The target was the sporulation protein YqfC from an unclassified Candidatus Arthromitus.

Target sequence: MGKFIDDIKDVMVNKLDIPREIVKNSYKVIIDGDEFITIENHKGILKFQSDEIILRVDGGNFIIKGSKFVIVYISGKTIKLMGNIRGVNYDQL

Starting minibinder sequence: NANFDAAEYNDPEYQKAAKEPLKVDPDADPEEFIEDLEDVIEILEEFLEALDEAEEEGGDPEEIEERRAFIQANIKKLKRGLKVLRQ

Structure prediction before any mutation:
């Protein structure tokens, strides 16, 4: 049963255009007003500058634009920042 | 941005956030939290090394110093967190 189900899931992912986040673990972003942003399940920090922070996430890059960012929490693959958030983008790779 | 570091450093809300202790999950294993902090510090120090290389290759000194100061301020906060946890 398990092997047969896993084979069916592989076929569905590869041939039925199922969104990747359903099959693979996705990241989560939490924005509290314009002051706090938390990213869960990121895959690393690619850029860390006063006006732009880029995190690697599943399937692409998550880009945070703003100013005066300060790290306020780190645990595992979660990072929380305080700062002035002007915008966020997801760039698919 | 002639005085970015001075003006931004003197912002009361920035200084308050930069000086506040890192938040800690009281149920977390302290050794795992220390390890997570060390991992992020290592990544940030790699960015500092990249800035050192850019400066040696003739990069704009004012831009490089601004980026260095920003990264160093965050490393300083993380290192203060490590110091408290190891006491």
């Amino acid at each position: 049963m398990g092997k047969f189900i896993d084979d069916i899931k592989d076929v569905m992912v590869n041939k039925l255009d199922i969104p990747r986040e359903i099959v693979k673990n996705s990241y989560k972003v939490i924005i509290d007003g314009d002051e706090f942003i938390t990213i869960e399940n990121h895959k690393g920090i690619l850029k860390f500058q006063s006006d732009e922070i880029i995190l690697r996430v599943d399937g692409g890059n998550f880009i945070i634009k703003g100013s005066k960012f300060v790290i306020v929490y780190i645990s595992g693959k979660t990072i929380k920042l305080m700062g002035n958030i002007r915008g966020v983008n997801y760039d698919q790779l | 941005n002639a005085n970015f570091d001075a003006a931004e450093y003197n912002d009361p809300e920035y200084q308050k956030a930069a000086k506040e202790p890192l938040k800690v999950d009281p149920d977390a294993d302290p050794e795992e939290f220390i390890e997570d902090l060390e991992d992020v510090i290592e990544i940030l120090e790699e960015f500092l090394e990249a800035l050192d290389e850019a400066e040696e290759e003739g990069g704009d000194p004012e831009e490089i110093e601004e980026r260095r100061a920003f990264i160093q301020a965050n490393i300083k906060k993380l290192k203060r967190g490590l110091k408290v946890l190891r006491q």

All structures and binding outcomes described here were computed, and none was measured experimentally.

The first trial changed valine 40 to leucine in helix 2 of the binder, where the valine rested against target Ile74. The variant was a poorer predicted binder than the starting design, which remained the parent, the design on which further mutations were made. Leu40 reached target Ile45 as well as Ile74, but binder Leu78 lost its contact with Ile74. The leucine may have gained its new partner at the expense of neighboring packing.

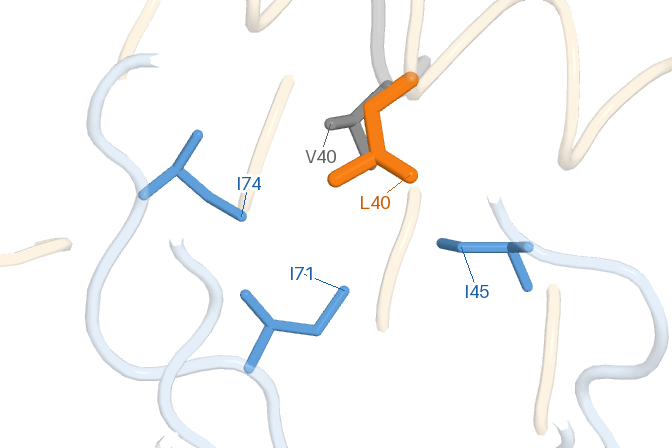
Valine 40 to leucine, with the old side chain in gray, the new one in orange, and target Ile45, Ile71 and Ile74 in blue. In every panel, a dashed line is a polar contact in that particular model; only those that persist from model to model count as bonds in the text.

Trial 2 combined glutamate 8 to tryptophan with phenylalanine 47 to valine. Binder Glu8, in a loop, lay against target Lys68, while Phe47, in helix 2, covered target Ile45, Leu46, Lys47 and Phe48. The result was a far poorer predicted binder, and both mutations were discarded. The variant could not be placed reliably on the target, so its contacts were unknown. Loss of the broad aromatic surface was a plausible cause, although the tryptophan could also have contributed.

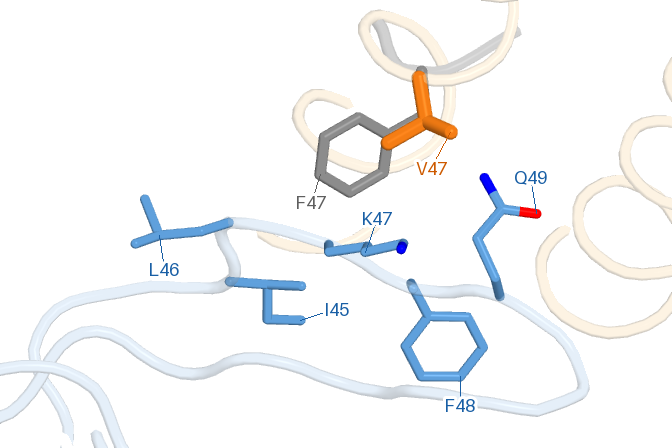
Phenylalanine 47 to valine, shown with target Ile45 through Gln49.

In trial 3, lysine 23 was changed to methionine and isoleucine 43 to valine. The binder's loop residue Lys23 formed a backbone-to-backbone hydrogen bond with target Val72 and leaned on Tyr73; Ile43, in helix 2, only grazed target Ile45. This pair gave a better predicted binder and became the parent. Both new residues kept the old contacts, which therefore did not explain the gain. Methionine may suit the tyrosine ring by offering an uncharged, flexible chain, but neither mutation was tested alone.

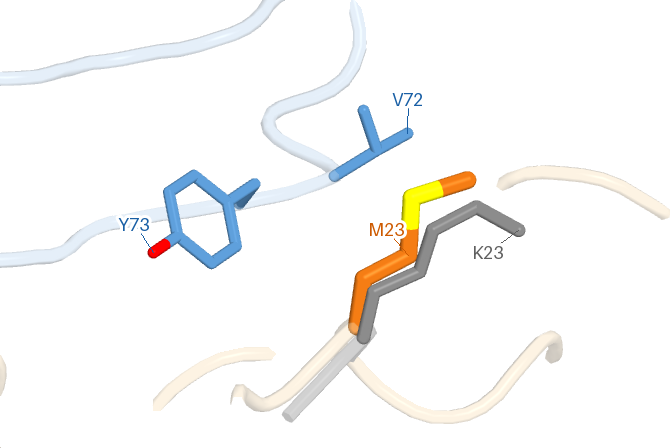
Lysine 23 to methionine, beside target Val72 and Tyr73.

Trial 4 changed arginine 67 to asparagine in binder helix 3, where the arginine lay against target Gln49. A better predicted binder resulted, and the mutation was carried forward. Asn67 retained that contact and hydrogen-bonded to both the backbone and the side chain of target Ser50. Binder Glu66 also gained packing and a hydrogen bond with Ser50, although Glu8 lost a hydrogen bond to the backbone of target Lys68. The short amide probably fitted this polar loop more closely than the long arginine had.

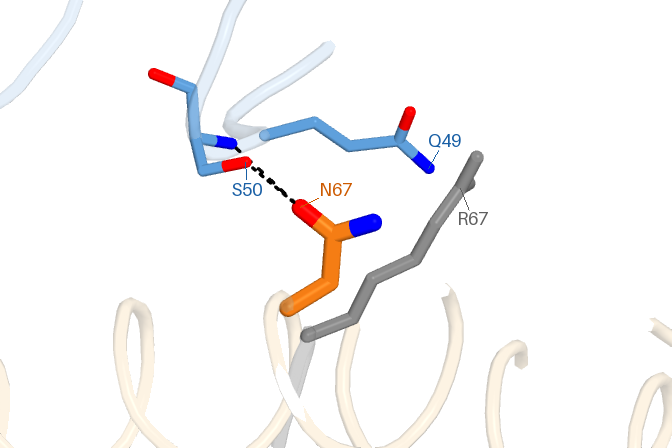
Arginine 67 to asparagine, with target Gln49 and Ser50.

Trial 5 made two mutations in binder helix 2, phenylalanine 33 to leucine and glutamate 56 to alanine. Phe33 had marginal contact with target Ile74, and Glu56 had no consistent partner on the target. The variant was a better predicted binder and replaced the parent. Leu33 settled against target Ser75, binder Asp36 gained packing with target Gly76, and Ala56 remained outside the interface. The smaller leucine may have let this end of the helix seat more closely, though its effect was not separated from that of the alanine.

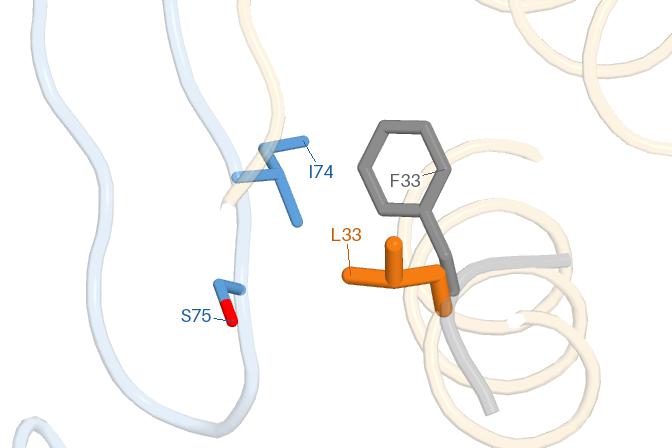
Phenylalanine 33 to leucine, near target Ile74 and Ser75.

Trial 6 paired glutamate 20 to arginine with phenylalanine 47 to threonine. Binder Glu20 sat in a loop without lasting target contact, whereas Phe47 spanned target Ile45 through Phe48. As a predicted binder, the variant was about equal to the parent, which was retained. Arg20 found no steady partner, and Thr47 only brushed target Phe48. Elsewhere, binder Tyr14 gained a hydrogen bond to the backbone of target Phe69, and Val40 reached target Ile45, possibly offsetting the lost packing.

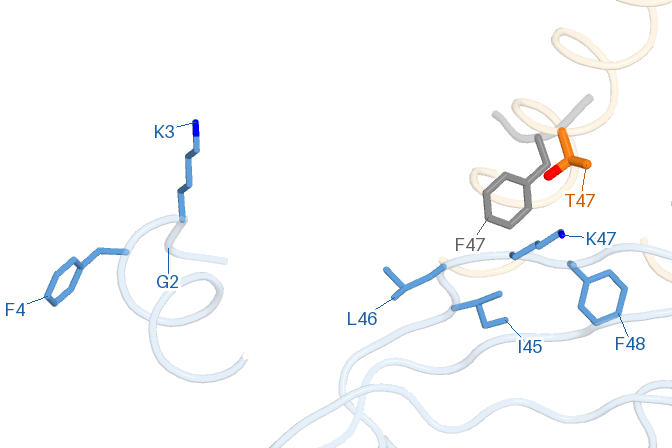
Phenylalanine 47 to threonine, with target Gly2 through Phe4 and Ile45 through Phe48.

Trial 7 made the phenylalanine 47 to threonine mutation alone, again replacing the ring that lay across target Ile45 through Phe48. It produced a far poorer predicted binder and was not kept. Thr47 again scarcely reached target Phe48. Binder Val40 and Val43 gained contact with target Ile45, while Asn74 lost its packing against target Ile71. A small polar residue probably could not replace the ring's nonpolar surface unless something compensated. The contacts did not establish how Arg20, with no steady partner, could have done so in trial 6.

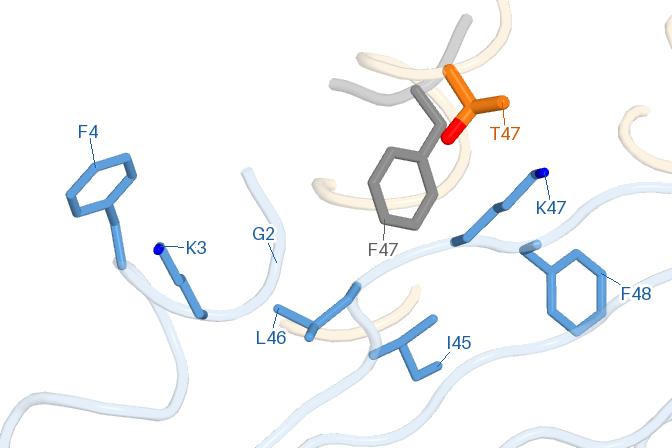
Phenylalanine 47 to threonine as a single mutation, with target Gly2 through Phe4 and Ile45 through Phe48.

Trial 8 changed phenylalanine 47 to leucine, over the same target patch, and lysine 77 to alanine. In binder helix 3, Lys77 touched target Val70 and hydrogen-bonded to the backbone of target Ile71. This design was a far poorer predicted binder, and the parent stood. Leu47 held only target Phe48 and Ala77 made no steady contact, although binder Val43 gained packing with target Ile45. Either shortened side chain, or both, could have accounted for the decline.

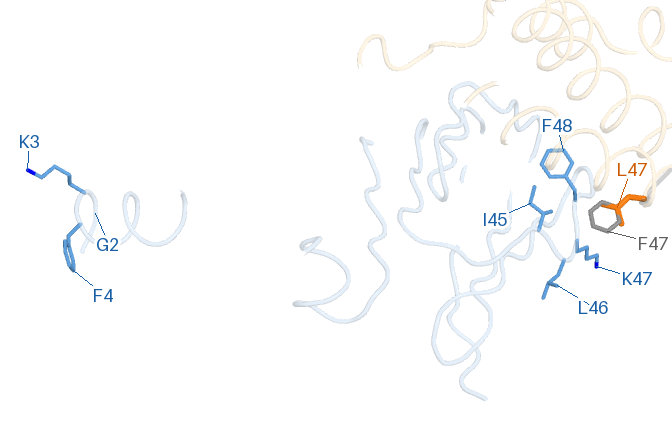
Phenylalanine 47 to leucine, with target Gly2 through Phe4 and Ile45 through Phe48.

The mutations in trial 9 were leucine 22 to isoleucine and glutamate 66 to threonine. Binder Leu22, in a loop, contacted target Ile71 and Val72, and Glu66, in helix 3, touched and hydrogen-bonded to target Ser50. The variant was a comparable predicted binder and was not adopted. Ile22 shifted its contacts along the target strand to Val72, Tyr73 and Ile74, while Thr66 hardly reached Ser50. Both changes may have been tolerated, or their effects may have cancelled.

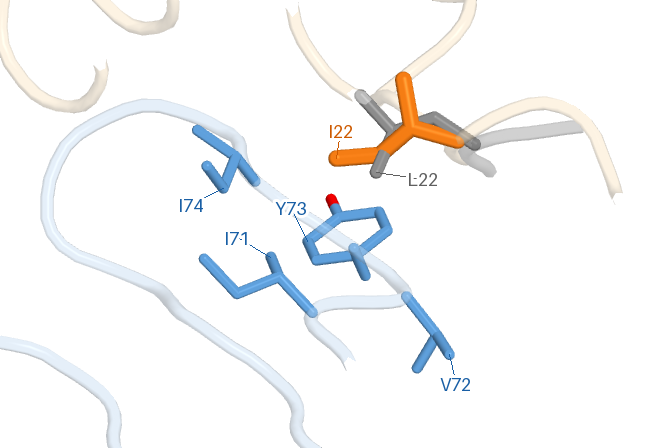
Leucine 22 to isoleucine, alongside target Ile71 through Ile74.

Trial 10 combined tyrosine 9 to proline with valine 40 to tyrosine. The binder's loop residue Tyr9 skimmed target Ser50, and Val40 rested on target Ile74. Neither a better nor a poorer predicted binder emerged, so the parent was kept. Pro9 had no stable contact. Tyr40 packed against target His42, Ile45 and Ile74 and hydrogen-bonded to His42 and the Gly76 backbone. Position 40 could evidently accommodate a large residue, but the added contacts brought no net gain alongside the proline.

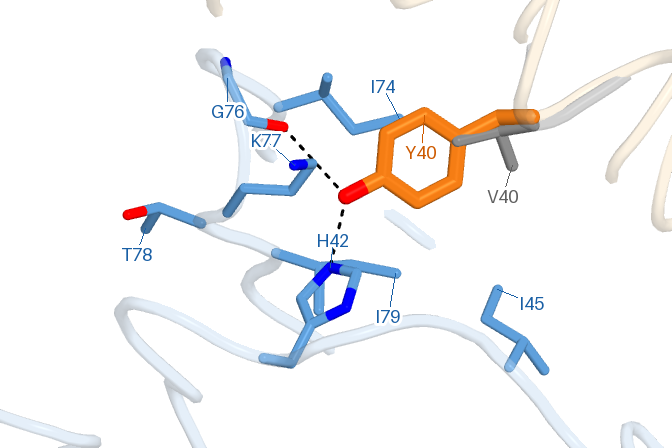
Valine 40 to tyrosine, among target residues including His42, Ile45, Ile74 and Gly76.

Trial 11 changed glutamate 42 to arginine and phenylalanine 70 to tryptophan. Binder Glu42, in helix 2, lay outside the interface, while Phe70, in helix 3, contacted target Phe48, Gln49, Ser50 and Phe69. The outcome was a similar predicted binder, and the parent again stood. Arg42 stayed unengaged. Trp70 kept the old partners and added target Ile53 and a hydrogen bond to the Phe69 backbone, and binder Ile71 gained packing with target Phe48. However, binder Glu66 lost its hold on target Ser50, and Asn74 its packing against target Ile71, suggesting that gains and losses balanced.

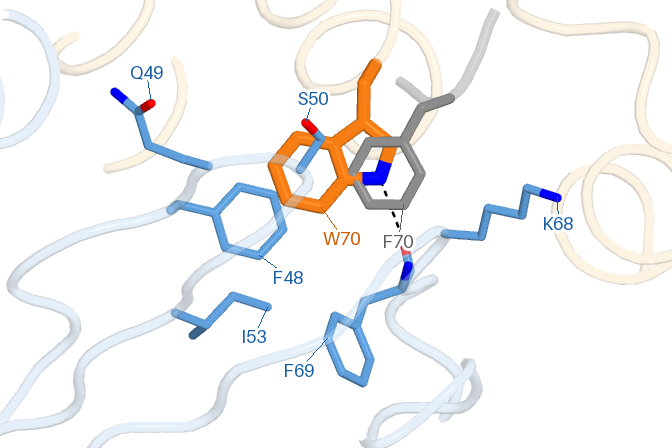
Phenylalanine 70 to tryptophan, with target Phe48, Gln49, Ser50, Ile53, Lys68 and Phe69.

In trial 12, leucine 22 to tyrosine accompanied alanine 50 to valine. Binder Leu22 lay against target Ile71 and Val72, and Ala50, in helix 2, had no regular target contact. The pair yielded a poorer predicted binder and was dropped. Val50 remained off the interface, and Tyr22 touched only target Tyr73. The backbone hydrogen bond between binder Met23 and target Val72 disappeared, as did packing by binder Asp36 and Asn74, although Tyr14 gained a bond to the backbone of target Lys68. The bulky ring may have pulled the loop away from the target strand.

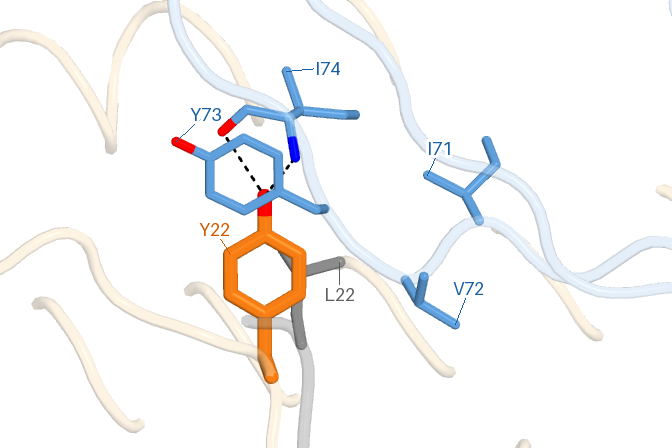
Leucine 22 to tyrosine, alongside target Ile71 through Ile74.

Trial 13 changed leucine 33 to tyrosine and glutamate 63 to aspartate. Binder Leu33 contacted target Ser75, while Glu63, in helix 3, had no steady partner on the target. The variant was a poorer predicted binder and was set aside. Tyr33 packed against target Ile74 and Ser75 and hydrogen-bonded to the Ile74 backbone, but binder Asp36 lost its packing with target Gly76. Asp63 remained unengaged. Together with trial 5, this suggested that a ring at position 33 hindered close seating near Gly76, although both trials included a second mutation.

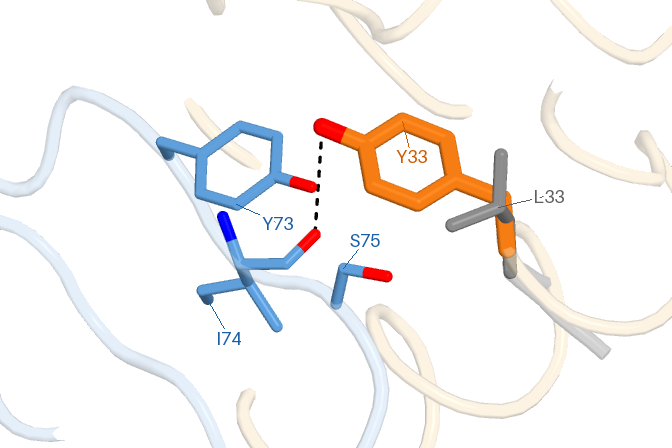
Leucine 33 to tyrosine, near target Tyr73, Ile74 and Ser75.

Trial 14 paired valine 40 to isoleucine with isoleucine 71 to valine. Binder Val40 sat against target Ile74, and binder Ile71, in helix 3, lightly touched target Phe48. These mutations made a poorer predicted binder and were not retained. Both new residues reproduced the old contacts, leaving the decline unexplained.

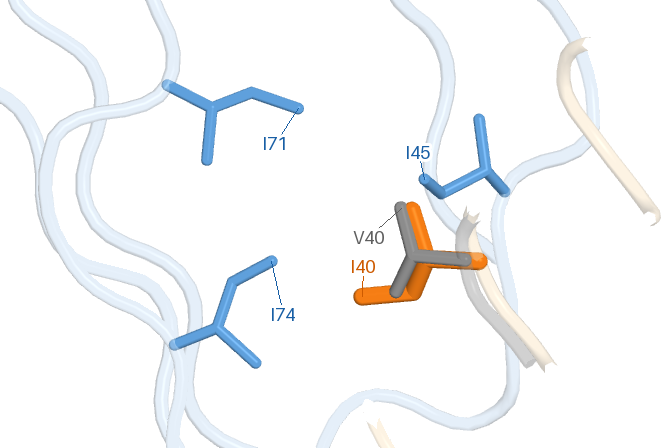
Valine 40 to isoleucine, with target Ile45, Ile71 and Ile74.

Trial 15 changed asparagine 74 to tyrosine in binder helix 3. The asparagine packed against target Phe48 and Ile71 and hydrogen-bonded to the backbones of target Phe69 and Ile71. A far poorer predicted binder resulted, and the mutation was rejected. No dependable bound arrangement was obtained. The large ring probably could neither fit the space occupied by the compact amide nor reproduce its hydrogen bonds.

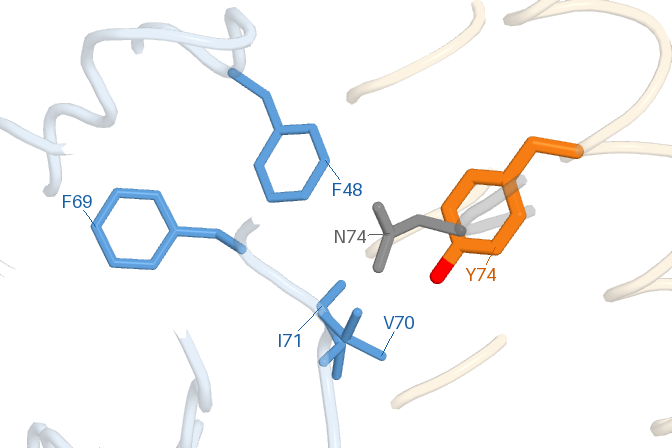
Asparagine 74 to tyrosine, with the variant laid onto the parent's pose beside target Phe48, Phe69, Val70 and Ile71.

Trial 16 changed glutamate 46 to glycine at a position in binder helix 2 without persistent target contact. The variant was an equivalent predicted binder, and the parent was kept. Gly46 also made no steady contact. Although glycine tends to destabilize helices, this side chain appeared dispensable for the modelled interface.

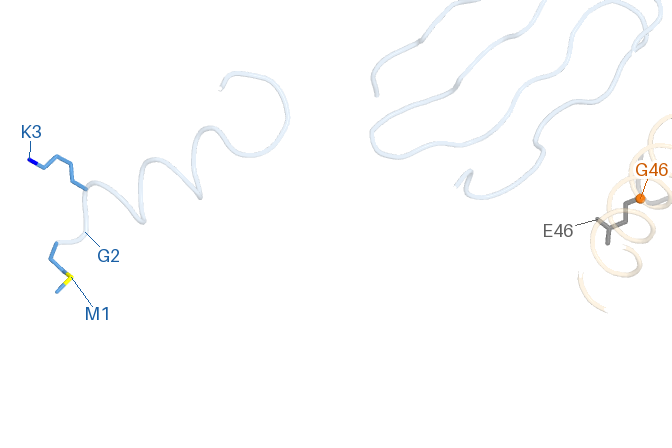
Glutamate 46 to glycine, with target Met1, Gly2 and Lys3.

The best design overall was the parent established in trial 5, a far better predicted binder than the starting design, with a confidently modelled interface. It carried lysine 23 to methionine, phenylalanine 33 to leucine, isoleucine 43 to valine, glutamate 56 to alanine and arginine 67 to asparagine.

Final sequence: NANFDAAEYNDPEYQKAAKEPLMVDPDADPEELIEDLEDVIEVLEEFLEALDEAEAEGGDPEEIEENRAFIQANIKKLKRGLKVLRQ

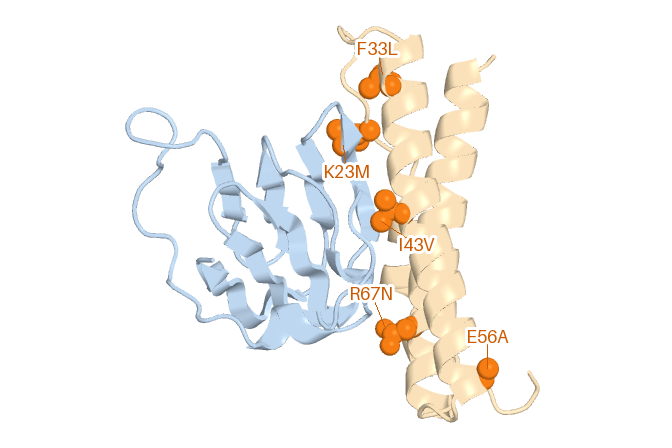
The final complex, with the target in pale blue, the binder in pale orange and the side chains that differ from the start as orange spheres.

The predictions favored a binder that covered two target stretches, Ile45 to Ser50 and Lys68 to Gly76, with nonpolar packing and well-placed hydrogen bonds. On the first, they favored phenylalanine at binder position 47, an aromatic ring at 70, and a short amide at 67 facing target Ser50, with binder Leu44 also covering target Phe48. On the second, they favored asparagine at binder position 74 to bond with the target backbone and, less certainly, aliphatic residues at 22 and 33 and methionine at 23. Binder Asp36 and Lys77 supplied further bonds to that backbone, Leu37, Val40 and Leu78 surrounded target Ile74, and binder Asp11 formed a salt bridge with target Lys68. No variant at position 40 improved on valine.

The predictions weighed against shrinking binder Phe47, despite one tolerated combination, and against tyrosine at 74 and probably at 22 and 33. Larger side chains that added contacts of their own while displacing those of their neighbors brought no predicted benefit.